Q: What is the starting design, and how does it sit on its target?
The target, a PPC domain-containing protein from unclassified Elusimicrobiota: MRFKKDDSRYFLKLERGEDVLEALLRFAGETGVVSGSLTGIGAVADPVIGYYDLARKAYLRHELRGEYEVVSLTGSLSESEGRPMPHLHVVLSGPDGAARAGHLFSARVSLTLEAAFQSYPWPLVRKPDPDTGLKLLDLP
The starting nanobody, numbered sequentially along its chain: QVQLVESGGGLVQPRGSLRLSCAASGFINGYSEMSWYRQAPGKEREMVSTISLFWPDTNYSDSVKGRFTISRDNAKNTVYLHMNSLKPEDTAVYYCNARPSRGGPWGQGTQVTVSS

In silico complex, binder last:
Amino acid sequence: MRFKKDDSRYFLKLERGEDVLEALLRFAGETGVVSGSLTGIGAVADPVIGYYDLARKAYLRHELRGEYEVVSLTGSLSESEGRPMPHLHVVLSGPDGAARAGHLFSARVSLTLEAAFQSYPWPLVRKPDPDTGLKLLDLP
Amino acid sequence: QVQLVESGGGLVQPRGSLRLSCAASGFINGYSEMSWYRQAPGKEREMVSTISLFWPDTNYSDSVKGRFTISRDNAKNTVYLHMNSLKPEDTAVYYCNARPSRGGPWGQGTQVTVSS
Repeated sequence: MRFKKDDSRYFLKLERGEDVLEALLRFAGETGVVSGSLTGIGAVADPVIGYYDLARKAYLRHELRGEYEVVSLTGSLSESEGRPMPHLHVVLSGPDGAARAGHLFSARVSLTLEAAFQSYPWPLVRKPDPDTGLKLLDLP
Repeated sequence: QVQLVESGGGLVQPRGSLRLSCAASGFINGYSEMSWYRQAPGKEREMVSTISLFWPDTNYSDSVKGRFTISRDNAKNTVYLHMNSLKPEDTAVYYCNARPSRGGPWGQGTQVTVSS
């Protein structure tokens, strides 16, 4: 993974073989960014996405095989209990052009992935929410 | 680098229970999932269970569904494998691994032996 910095903004290039979330976590560790938002495009293999079932308070997990276009990657970097916490959603397109979308758990970069990242100088803190069973942003 | 230490293995009777622990230390901010794998003598290492460190998401191999439960304690940087209804075929060295990648890091393993 490589990047260029302009003030609070970064442009990232993730390289073939890297996991998307692990690369973002490494980026945060190397740069010291504590929060931000990102958008990106690229190609991934064997992505794992999910849909949150609120009644069960659990994800429906979908393990996809093969290579997919990342038509859209959006998300945030926040923190929970002092740890950096990425939150990414994707829209993926397969060889037949059919779209699949959801919460991203993992994906291996198959060609390249490029992303614009906007950092903030303050933490975005998440706290457990009993009603949803998720860690939600705690904004003033 | 993150460092992983497995514990809690031992000798147990069939239909018995055991709880394994995987304690993480060092650089703990670089991964998003923890997994348990096992390796029986003469067999390849196989996935047992995975847990997301951020989201309420767990996964199990078919051979352990309904018998094993994975959980985490973020305050202790520890992941647990609660094993119930143990069978002789569950005999293996159990390893924990950070991230779903095969490349590491791995713990040293803990032996689970279910008597026949």

A: All structures and binding changes here are computed predictions, not observations. In the binder's CDR2, F54, W55 and P56 rest on target strands, with W55 against Y59, M85, H87, H103 and F105. Binder E33 and D57 form salt bridges with target R61, and binder N59 hydrogen-bonds to E63. In CDR1, I28 and N29 meet target R83 and P84, while CDR3's R99 pairs with E22 on a target helix.

Q: What does I28T in CDR1 do?

A: Predicted affinity is about the same, so the start remains the running best. Either residue hydrogen-bonds to target R83 through its backbone, which may explain the tolerance. Binder R99 loses its contact with target E22 at no evident cost.

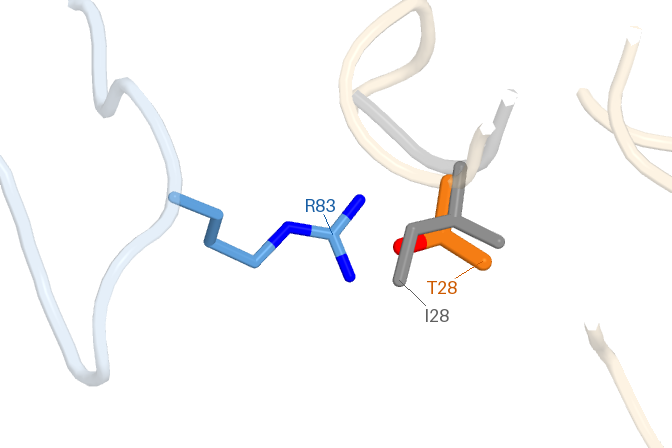
I28T beside target R83, with the old side chain gray, the new one orange and target residues blue. In every panel, a dashed line is a polar contact in that particular model; the text follows the consensus of the predictions, so the two can differ.

Q: What about N29I, E33D and P56V together?

A: Predicted affinity is far lower, and they are dropped. The original residues met target P84, R61 and the Y52/Y59/L134 cluster, respectively. The variant has no reliable placement, so no single mutation can be blamed.

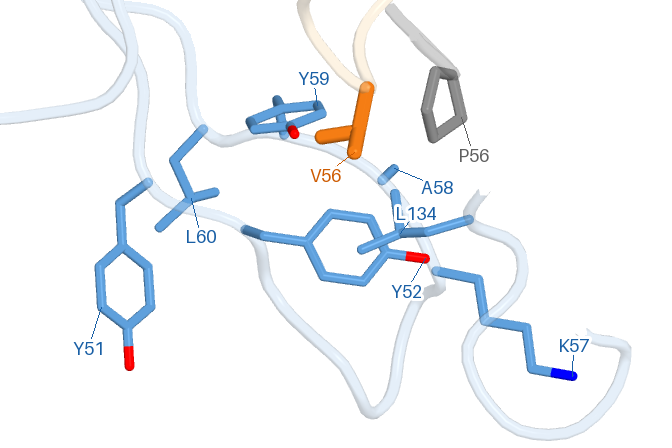
P56V laid onto the earlier pose, near target Y52, Y59 and L134.

Q: And S32T in CDR1?

A: This gives higher predicted affinity and becomes the running best. Serine only grazed target L21 and L25, whereas threonine packs against L21 and P86. Its extra methyl group probably fills a small nonpolar gap.

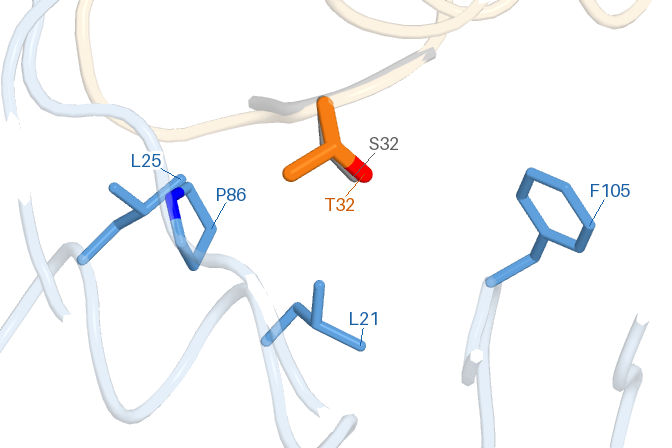
S32T among target L21, L25, P86 and F105.

Q: How does F54L in CDR2 fare?

A: Predicted affinity is lower, so F54 stays. The ring lay across target P84, M85 and P86, but leucine reaches only M85 and P86. Binder P56 also loses target Y52, though binder L53 gains R83. A flat ring seems to fit this strand better.

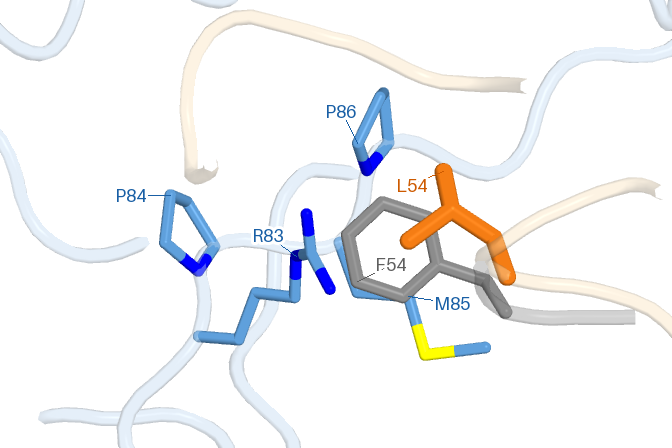
F54L against target R83 through P86.

Q: What happens with R99F in CDR3?

A: Predicted affinity is higher, and F99 joins T32 in the running best. By this step R99 has no steady contact. Phenylalanine packs against target E22, and binder R102 gains a salt bridge to that glutamate. Either could help, and together they apparently outweigh binder F54 slipping off target P84.

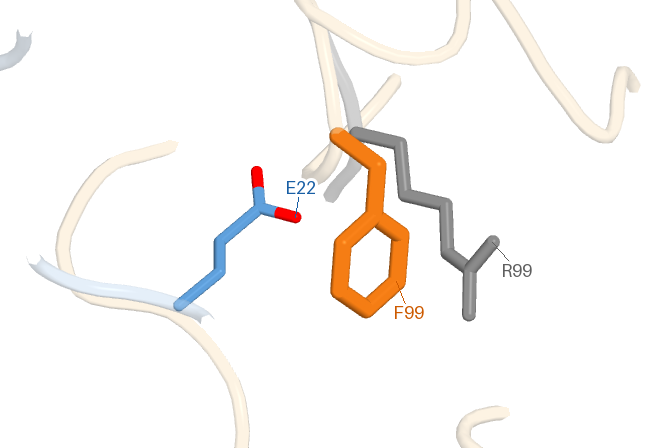
R99F beside target E22.

Q: What does G30L do in CDR1?

A: It leaves predicted affinity essentially unchanged and is not kept. Glycine brushed target E22 and L25, while leucine rests on R26. Binder E33's salt bridge to target R61, which comes and goes, also returns. The added contacts don't explain the flat result.

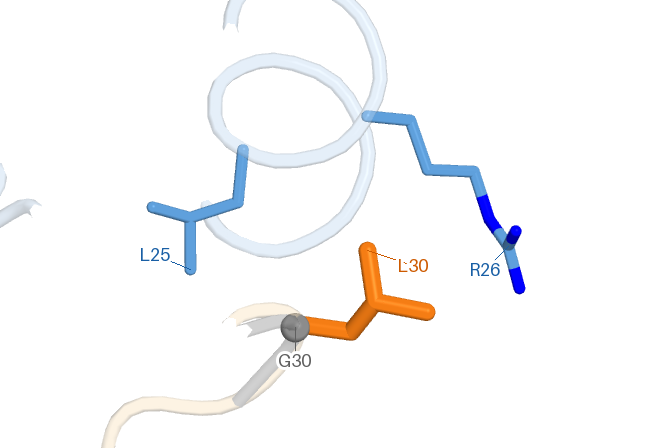
G30L near target L25 and R26.

Q: How about I28W, F54I and P56Y?

A: The trio is set aside, with far lower predicted affinity and no dependable pose. Binder I28 had contacted target R83, F54 had covered M85 and P86, and P56 had nestled among Y52, Y59 and L134, with a backbone hydrogen bond to Y59. Larger rings at 28 and 56 may crowd the interface, but the effects cannot be separated.

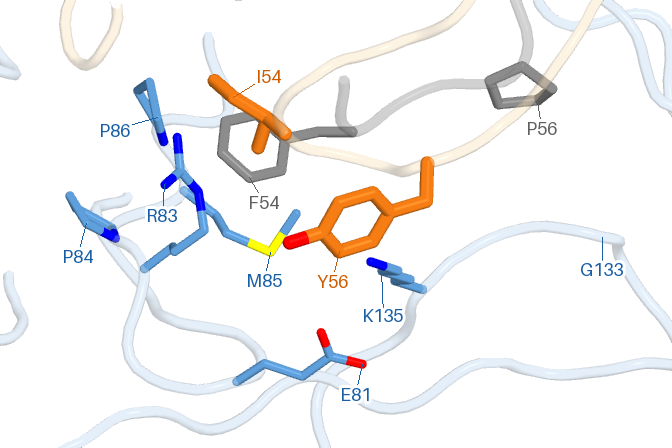
F54I and P56Y with target R83 through P86, G133 and K135.

Q: And Y31L in CDR1?

A: Predicted affinity comes out lower, so Y31 remains. Tyrosine only skimmed target L25 and R83. L31 gains a backbone hydrogen bond to R83, and binder E33 pairs with target R61, but binder T32 loses target P86. That lost packing may be the cost in this setting.

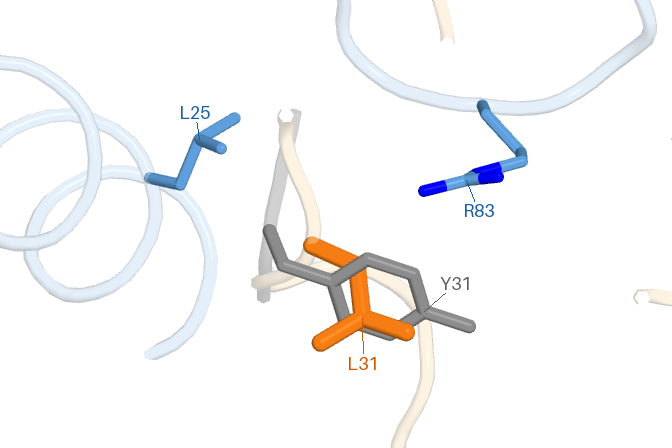
Y31L near target L25 and R83.

Q: What comes of N29F, also in CDR1?

A: Far lower predicted affinity, so N29 is retained. Asparagine sat against target P84, and the variant cannot be placed with confidence. Position 29 may need a compact polar residue to fit there or to shape its loop.

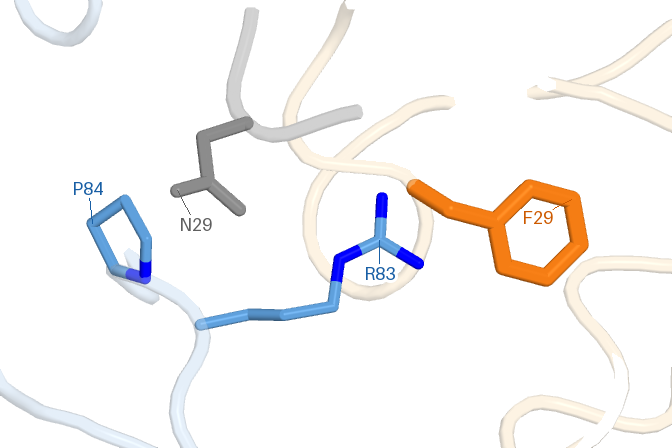
N29F laid onto the earlier pose, beside target R83 and P84.

Q: What about L53F and F54W in CDR2, with R102K in CDR3?

A: Predicted affinity is much lower, and none is carried forward. F53 packs against target R83, which leucine hardly reached. However, W54 keeps only M85, losing P86, and K102 gives up the salt bridge to E22. Binder W55 also loses target L134. These losses plausibly outweigh the gain.

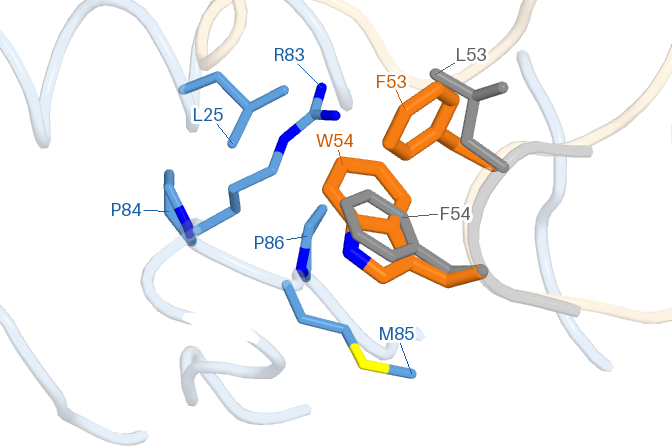
F54W and L53F with target L25 and R83 through P86.

Q: And L53M, P56G and N59D, all in CDR2?

A: They yield far lower predicted affinity and are discarded, with no trustworthy pose. Binder L53 had little contact to lose. Glycine removes the proline ring that met target Y52, Y59 and L134, while aspartate puts a negative charge where binder N59 hydrogen-bonded to acidic target E63. Either might contribute.

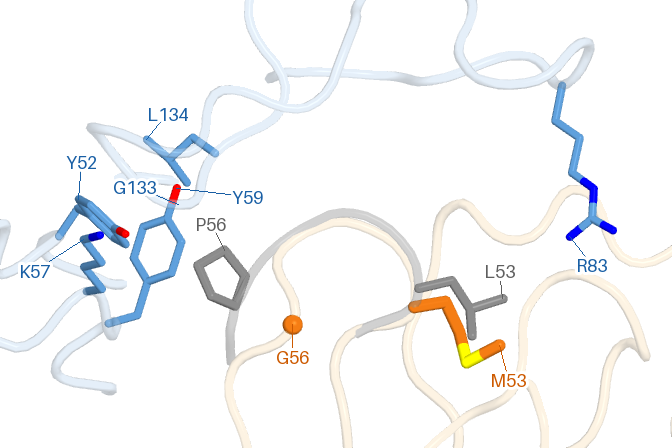
P56G and L53M near target Y52, Y59, R83 and L134.

Q: How do Y31D, F54T and D57E fare?

A: Predicted affinity is far lower, leaving the running best unchanged. Binder Y31 made only glancing contact, but F54 covered target M85 and P86, and D57 lay against Y59 and F105 while pairing with R61. Threonine offers less nonpolar surface, and glutamate's extra length may misplace the charge. Without a credible pose, both explanations are tentative.

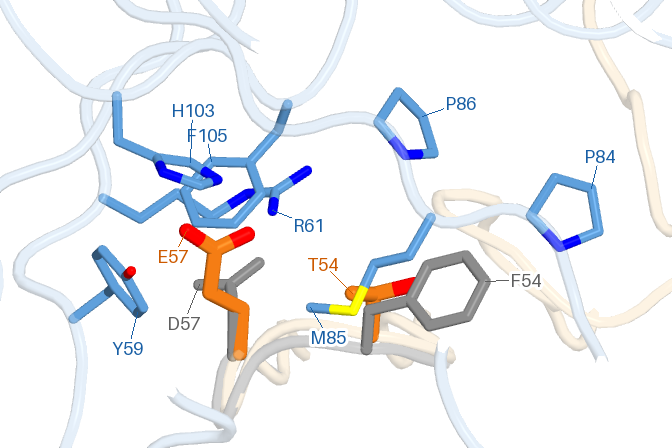
D57E and F54T laid onto the earlier pose, near target Y59, R61, M85, P86 and F105.

Q: What happens with G30L, Y31L and E33Q together in CDR1?

A: Predicted affinity is higher, and all three enter the running best. Unlike glycine, L30 packs against target L25 and R26. L31 again makes its backbone hydrogen bond to R83, and Q33 brushes F105 and S106, where E33 grazed F105. Alone, G30L made no difference and Y31L lowered predicted affinity, so the gain may come from cooperation within the loop or from E33Q, which no step isolates.

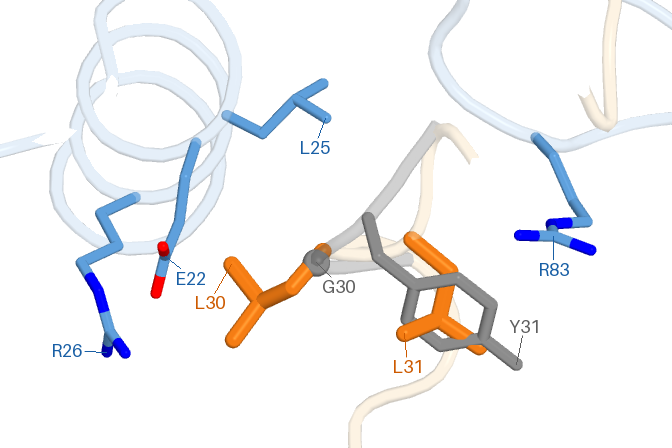
G30L and Y31L with target E22, L25, R26 and R83.

Q: What about L30R, L53F and F54Y?

A: This set has much lower predicted affinity and is not adopted. R30 loses target L25 and rests only on R26, which is also positive. F53, like leucine, makes little contact. Y54 keeps M85 and hydrogen-bonds to P84's backbone, but loses P86. The new bond seemingly cannot offset the lost nonpolar packing.

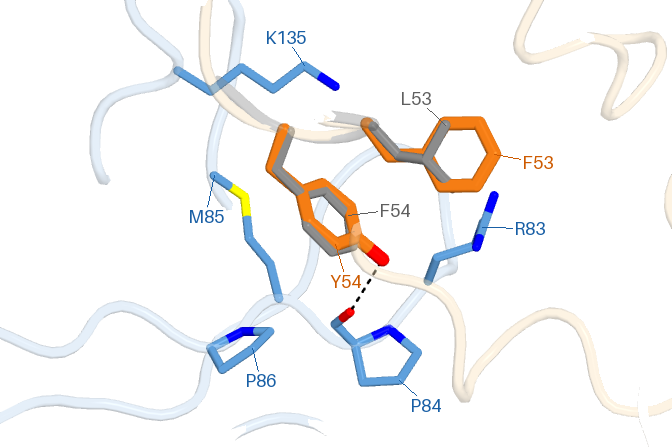
F54Y and L53F beside target R83 through P86 and K135.

Q: And N29L and T32F in CDR1, with S101R in CDR3?

A: Predicted affinity is far lower, so they are left out. The original residues packed against target P84, the L21/P86 pair and D19, respectively. Phenylalanine may overfill threonine's niche, and N29L echoes the nonpolar swap in N29F, but the variant's placement is too uncertain to tell.

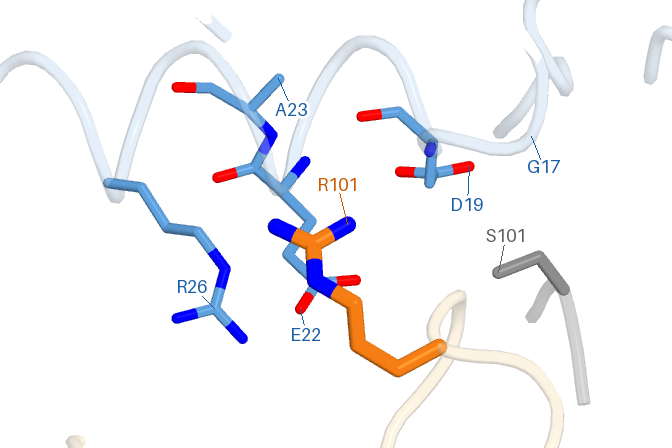
S101R laid onto the earlier pose, near target D19, E22 and R26.

Q: Which design is best overall?

A: The one carrying G30L, Y31L, S32T, E33Q and R99F, with a confidently modelled interface and far higher predicted affinity than the start.
Its sequence: QVQLVESGGGLVQPRGSLRLSCAASGFINLLTQMSWYRQAPGKEREMVSTISLFWPDTNYSDSVKGRFTISRDNAKNTVYLHMNSLKPEDTAVYYCNAFPSRGGPWGQGTQVTVSS

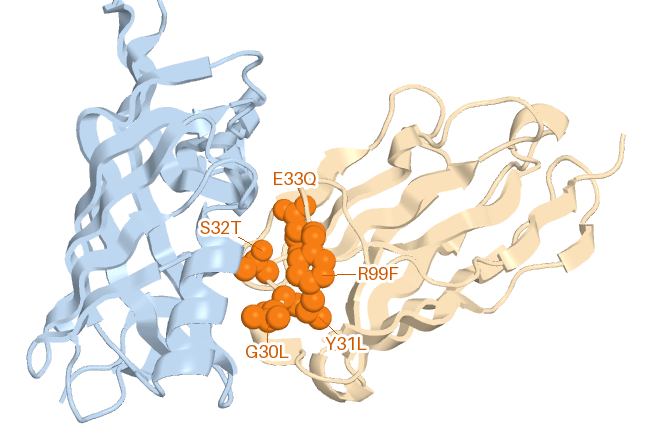
The final complex, with the target pale blue, the binder pale orange and side chains that differ from the start as orange spheres.

Q: What does this target want from a binder?

A: The predictions favor keeping the CDR2 core: phenylalanine at 54 over target M85 and P86, tryptophan at 55 against Y59, H103 and F105, and proline at 56 by Y52 and L134. Beside these, binder D57 supplies a negative charge for target R61, and binder N59 a hydrogen bond to E63. Support for 56, 57 and 59 comes from contacts and combined mutations, and W55 is never varied.

Around this core, they favor a small, branched threonine at 32 against target L21 and P86, an aromatic ring at 99 against E22, and L30, L31 and Q33 as a set. Position 28 tolerates threonine. They disfavor replacing F54 or putting a bulky nonpolar residue at 29, where asparagine meets target P84.